User: Here is the target, a DUF4160 domain-containing protein from Azospirillum sp. TSO22-1: MPTVHRQDGFRFYFYSHEPNEPAHVHVDRSGASAKVWLTPVQVAVNMGYSAHELTEVLRIVRGRREKLLEEWHGFFGTQG

And the starting nanobody, numbered sequentially: QVQLQESGGGLVQAGGSLRLSCAASGNPVSDMHMGWYRQAPGKEREFVAAILTDGRTNYADSVKGRFTISRDNAKNTVYLQMNSLKPEDTAVYYCASDRGNYWGQGTQVTVSS

Where does it sit?

Model: On target strands bearing Tyr13, His26, Ser33, Lys35 and Met47, and loops bearing Tyr15, Glu21 and Gly31. All structures and binding effects here are computed, not measured.

User: Does His33Asp/Asn58Tyr/Arg99Lys favour binding or disfavour it?

Model: It strongly disfavours predicted binding, and no reliable pose emerges. In the parent sequence, CDR1's His33 hydrogen-bonds to target Tyr13, Asp28 and Ser33, CDR3's Arg99 rests on target Tyr15, and CDR2's Asn58 makes little contact. Aspartate might repel target Asp28, though any of the mutations could be responsible.

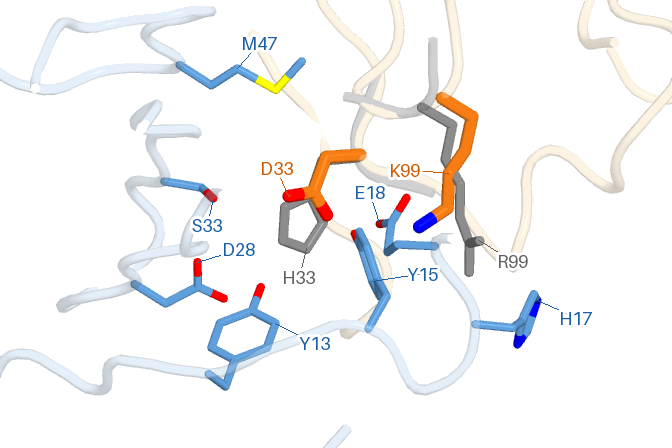
His33Asp and Arg99Lys overlaid on the parent pose near target Tyr13, Tyr15 and Asp28, with old side chains gray, new ones orange and target residues blue. Each close-up shows one of several predicted models, with close polar atoms joined by dashes; some don't hold up in repeat predictions, and the text doesn't count them.

User: Does Leu52Tyr/Gly100Val hurt or help?

Model: It is predicted to help, giving a new parent sequence. In CDR2, Leu52 only packs against target Gly31; tyrosine also hydrogen-bonds to that backbone and reaches target Ser33 and Met47. Binder Arg56 gains a salt bridge to target Asp28. These gains may outweigh the loss of position 100's backbone bond to target Glu21.

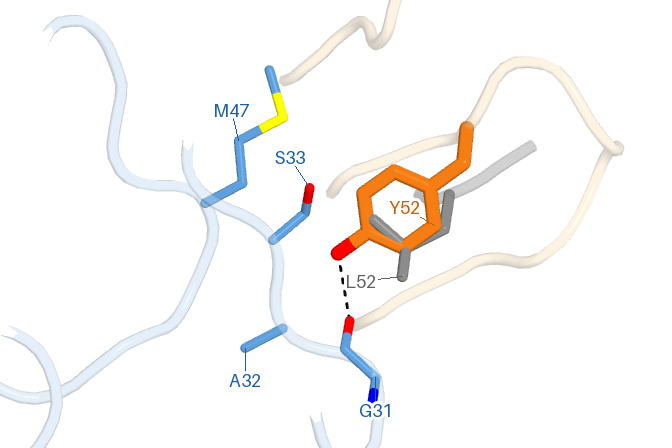
Leu52Tyr beside target Gly31, Ser33 and Met47.

User: What would you anticipate from Ala50Glu/Tyr52Asp?

Model: A steep predicted decline, with no trustworthy pose. CDR2's Ala50 and Tyr52 both lie against target Met47, and placing acids by that greasy side chain is probably costly.

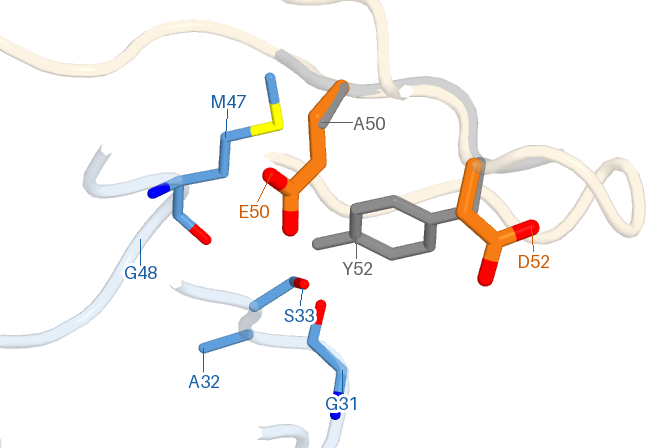
Ala50Glu/Tyr52Asp overlaid on the parent pose near target Gly31 and Met47.

User: Does Ala50Val/Tyr52Trp/Arg99Leu push affinity up or down?

Model: Far down in the model, which leaves the pose uncertain. Valine and tryptophan may crowd target Met47, while leucine cannot keep the salt bridges Arg99 now makes to target Glu18 and Glu21.

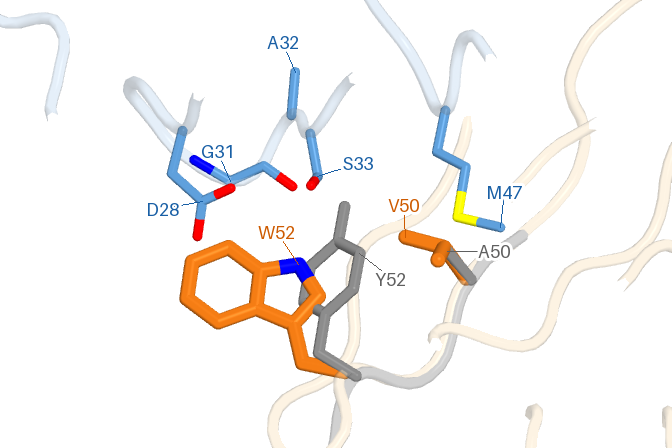
Ala50Val and Tyr52Trp overlaid on the parent pose near target Ser33 and Met47.

User: Is Tyr52Ile/Arg56Ser an upgrade over the parent sequence?

Model: No, a large predicted downgrade. Isoleucine keeps only the packing on target Gly31, and serine gives up the salt bridge to target Asp28. Binder His33 also loses a backbone bond to target Tyr15. The losses may matter in combination.

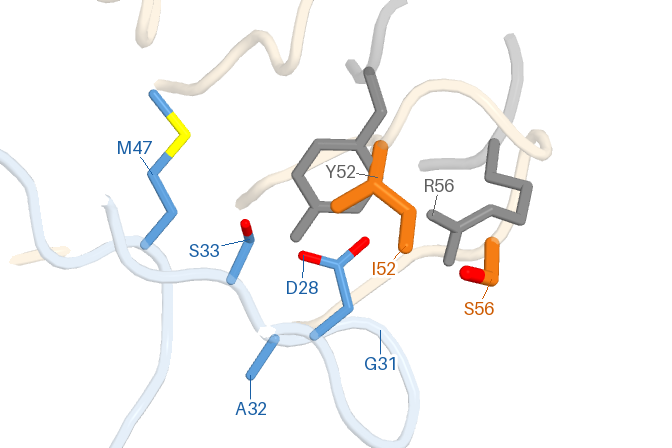
Tyr52Ile/Arg56Ser beside target Asp28, Gly31 and Met47.

User: Tyr52His/Asn58Lys/Ser97Asp: good idea or bad?

Model: Bad; predicted binding drops sharply, without a dependable pose. Tyr52 and Asn58 both hydrogen-bond to the backbone of target Gly31, so the mutations may disturb that grip. Aspartate at CDR3's position 97 also brings charge near target Val45 and Met47.

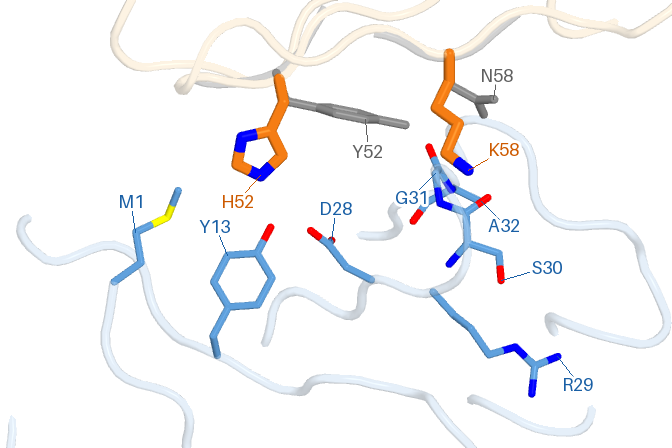
Tyr52His and Asn58Lys overlaid on the parent pose around target Gly31.

User: Does Tyr52Trp/Arg56His/Ser97Arg favour binding?

Model: It heavily disfavours it in the prediction, and the placement is unresolved. Histidine is unlikely to keep Arg56's salt bridge to target Asp28, and tryptophan and arginine add bulk near target Met47.

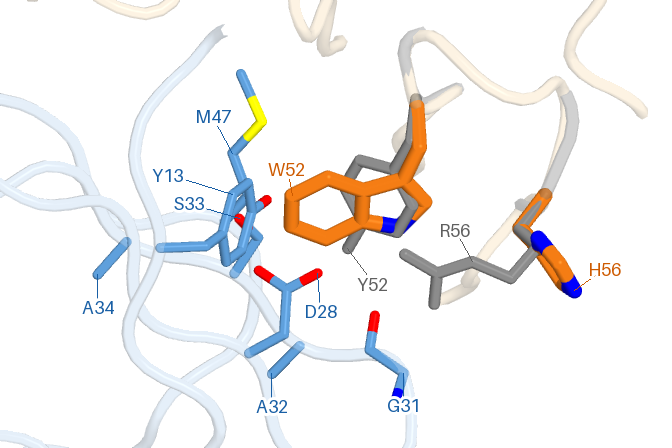
Tyr52Trp and Arg56His overlaid on the parent pose near target Asp28, Gly31 and Met47.

User: Say whether His33Asn/Tyr52Ile/Arg99Phe hurts or helps.

Model: It helps predicted binding and becomes the parent sequence. Asn33 keeps histidine's hydrogen bonds to target Tyr13 and Tyr15 and adds one to target Ser33. Phe99 trades salt bridges for packing on target Tyr15 and Pro19, and binder Asp98 gains a bond to target His26. Ile52 again contacts only target Gly31 and Arg56's salt bridge disappears, so both losses seem affordable here.

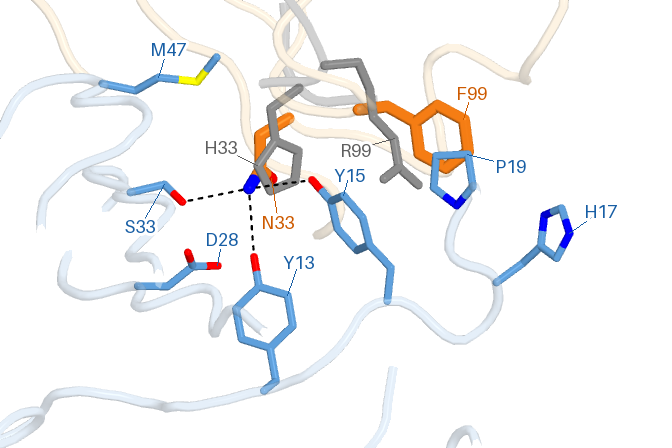
His33Asn and Arg99Phe beside target Tyr13, Tyr15, Pro19 and Ser33.

User: What outcome would you expect from Asp31Thr/Asp98Thr?

Model: A large predicted decline. CDR1's Asp31 only grazes the target, but CDR3's Asp98 hydrogen-bonds to target Tyr15, His26 and Lys35. Threonine retains just the packing on target Val45 and Met47, and binder Asn33 loses its bonds to target Tyr15. That broken network is the likelier cause.

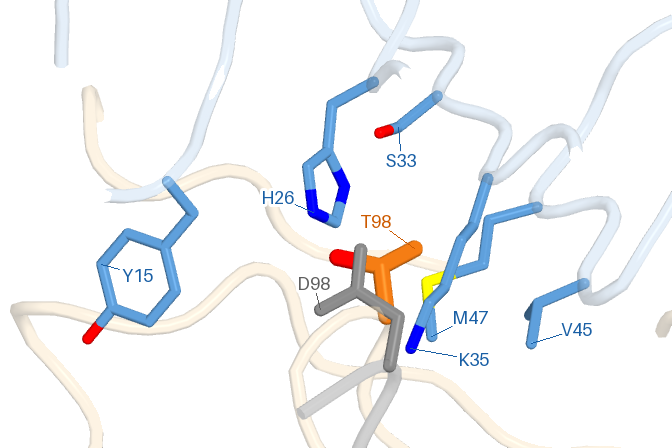
Asp98Thr beside target Tyr15, His26 and Lys35.

User: Does Gly35Pro/Ser97Val/Asn101His move affinity up or down?

Model: Well down, as modelled. CDR3's Asn101 hydrogen-bonds to target Lys35, and histidine loses that contact. Val97 makes no lasting contact. Pro35, at the end of CDR1, gains packing on target Met47 but may strain the binder's backbone.

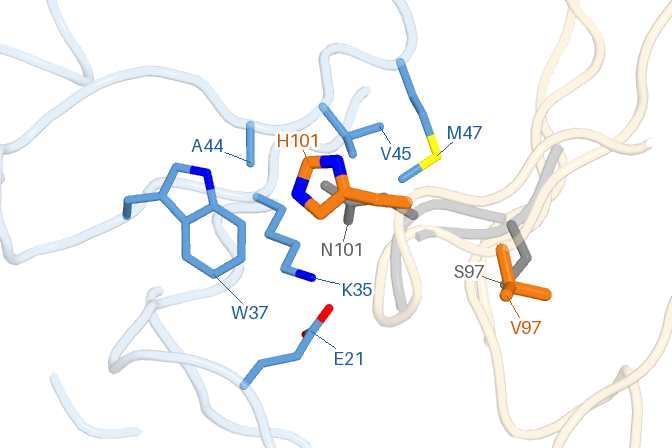
Ser97Val and Asn101His near target Lys35, Val45 and Met47.

User: Is Val100Gly/Tyr102Met an upgrade?

Model: Yes, a predicted upgrade, and it is carried forward. Restoring glycine removes valine's packing on target Pro19, and neither residue at 102 steadily touches the target. Binder Asp98 gains packing on target His26. A more flexible CDR3 may settle better, but the contacts explain little.

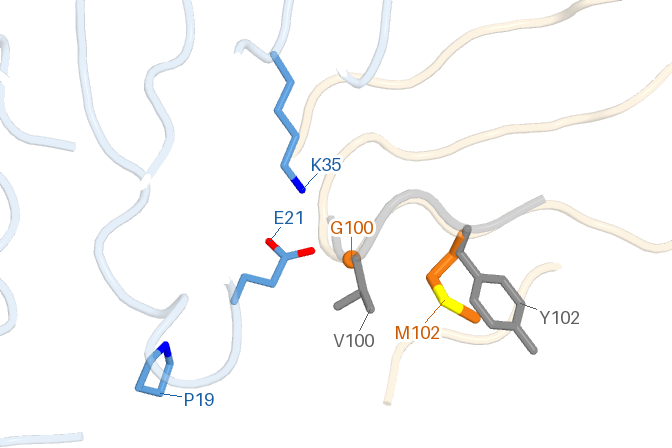
Val100Gly/Tyr102Met with target Pro19, Glu21 and Lys35.

User: Arg56Ala/Asp98Glu: good or bad for binding?

Model: Bad, with a large computed drop. Arg56 by now scarcely meets the target. Glu98 keeps the charge and the bonds to target His26 and Lys35, but bonds to target Ser33 instead of Tyr15. Side-chain length therefore seems to matter, though this round doesn't isolate it.

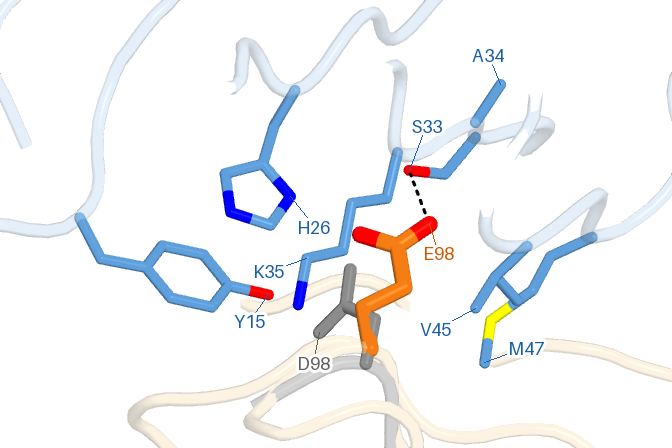
Asp98Glu beside target Tyr15, His26, Ser33 and Lys35.

User: Does Asp31Met/Met32Phe favour or disfavour binding?

Model: It disfavours predicted binding. In CDR1, position 31 stays peripheral, and Phe32 packs on target Tyr15 as methionine does. The contacts offer no clear reason.

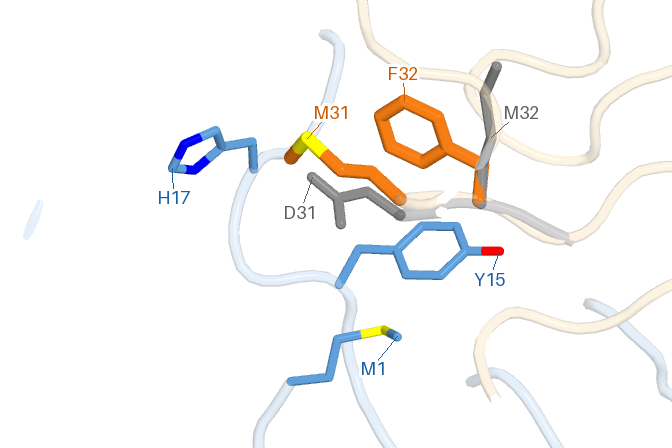
Asp31Met/Met32Phe beside target Met1, Tyr15 and His17.

User: Does Asn33Ile/Asn101Tyr help or hurt?

Model: It is predicted to hurt badly, leaving no convincing pose. Isoleucine's side chain cannot make Asn33's hydrogen bonds to target Tyr13, Tyr15 and Ser33, and tyrosine may be too large to reproduce Asn101's bond to target Lys35.

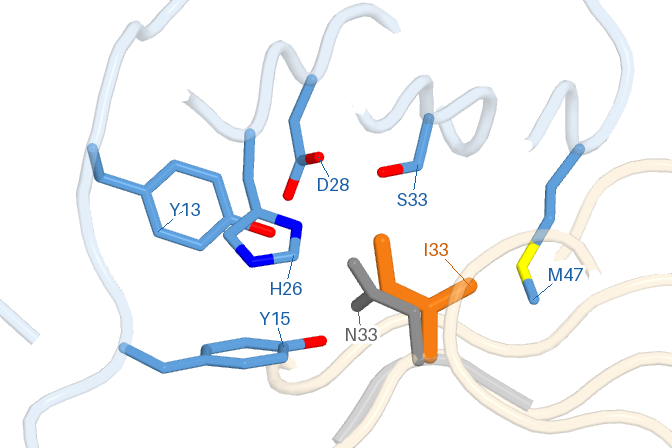
Asn33Ile overlaid on the parent pose near target Tyr13, Tyr15 and Ser33.

User: What do you anticipate for Ile52Tyr/Asn58Asp?

Model: A severe predicted decline, with the pose in doubt. Both parent residues pack on target Gly31. Tyrosine featured in an earlier improvement, so either it no longer suits the altered interface or aspartate's charge is unwelcome by that loop.

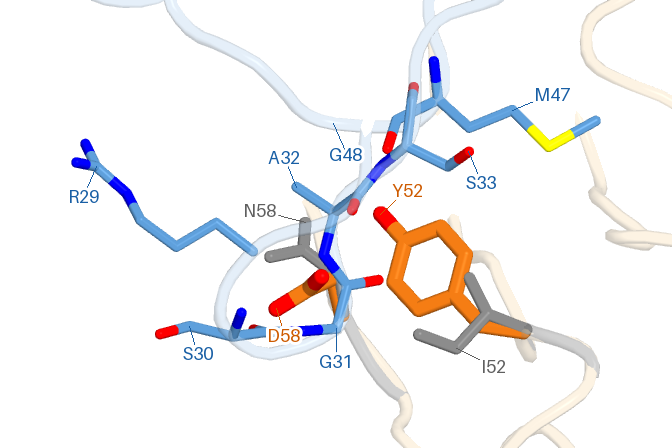
Ile52Tyr/Asn58Asp overlaid on the parent pose near target Gly31 and Ala32.

User: Does Asp31Ser/Gly35Tyr send affinity up or down?

Model: Far down, by prediction, and no pose is reliable. Both parent residues make only glancing contacts, but binder Gly35 lies beside target Met47, where a tyrosine ring may not fit.

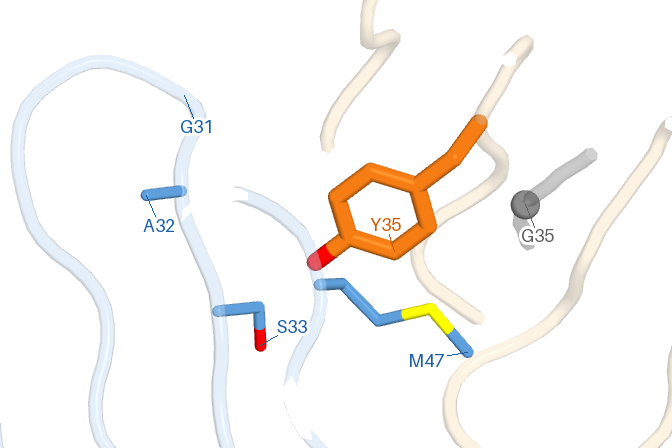
Gly35Tyr near target Ser33 and Met47.

User: Which design is best overall?

Model: The one carrying His33Asn/Leu52Ile/Arg99Phe/Tyr102Met: QVQLQESGGGLVQAGGSLRLSCAASGNPVSDMNMGWYRQAPGKEREFVAAIITDGRTNYADSVKGRFTISRDNAKNTVYLQMNSLKPEDTAVYYCASDFGNMWGQGTQVTVSS

Its predicted binding is far better than the start's, and its interface is modelled with confidence.

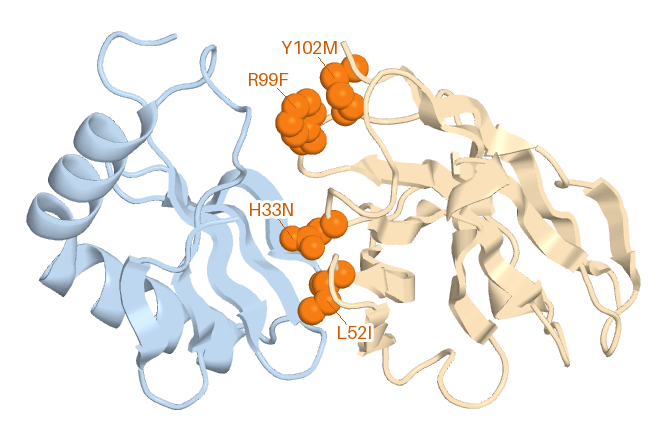
The final complex, target pale blue and binder pale orange, with side chains that differ from the start as orange spheres.

User: So what does this target want?

Model: The predictions favour compact polar side chains at the centre: binder Asn33 bonding to target Tyr13, Tyr15 and Ser33, Asp98 to target Tyr15 and His26, and Asn101 to target Lys35. Around them they favour nonpolar packing, with binder Met32 and Phe99 on target Tyr15, Phe47 and Ala50 on target Met47, and Ile52 on target Gly31. Neutral Asn58 lies against that same loop, and framework Tyr37 bonds to the backbone of target Asn46.

They argue against changing Asp98's length or charge, replacing those asparagines with greasy or bulky residues, and adding bulk or charge at binder positions 35, 50 and 97 near target Met47. Every round combines mutations, so each single-position preference remains an inference.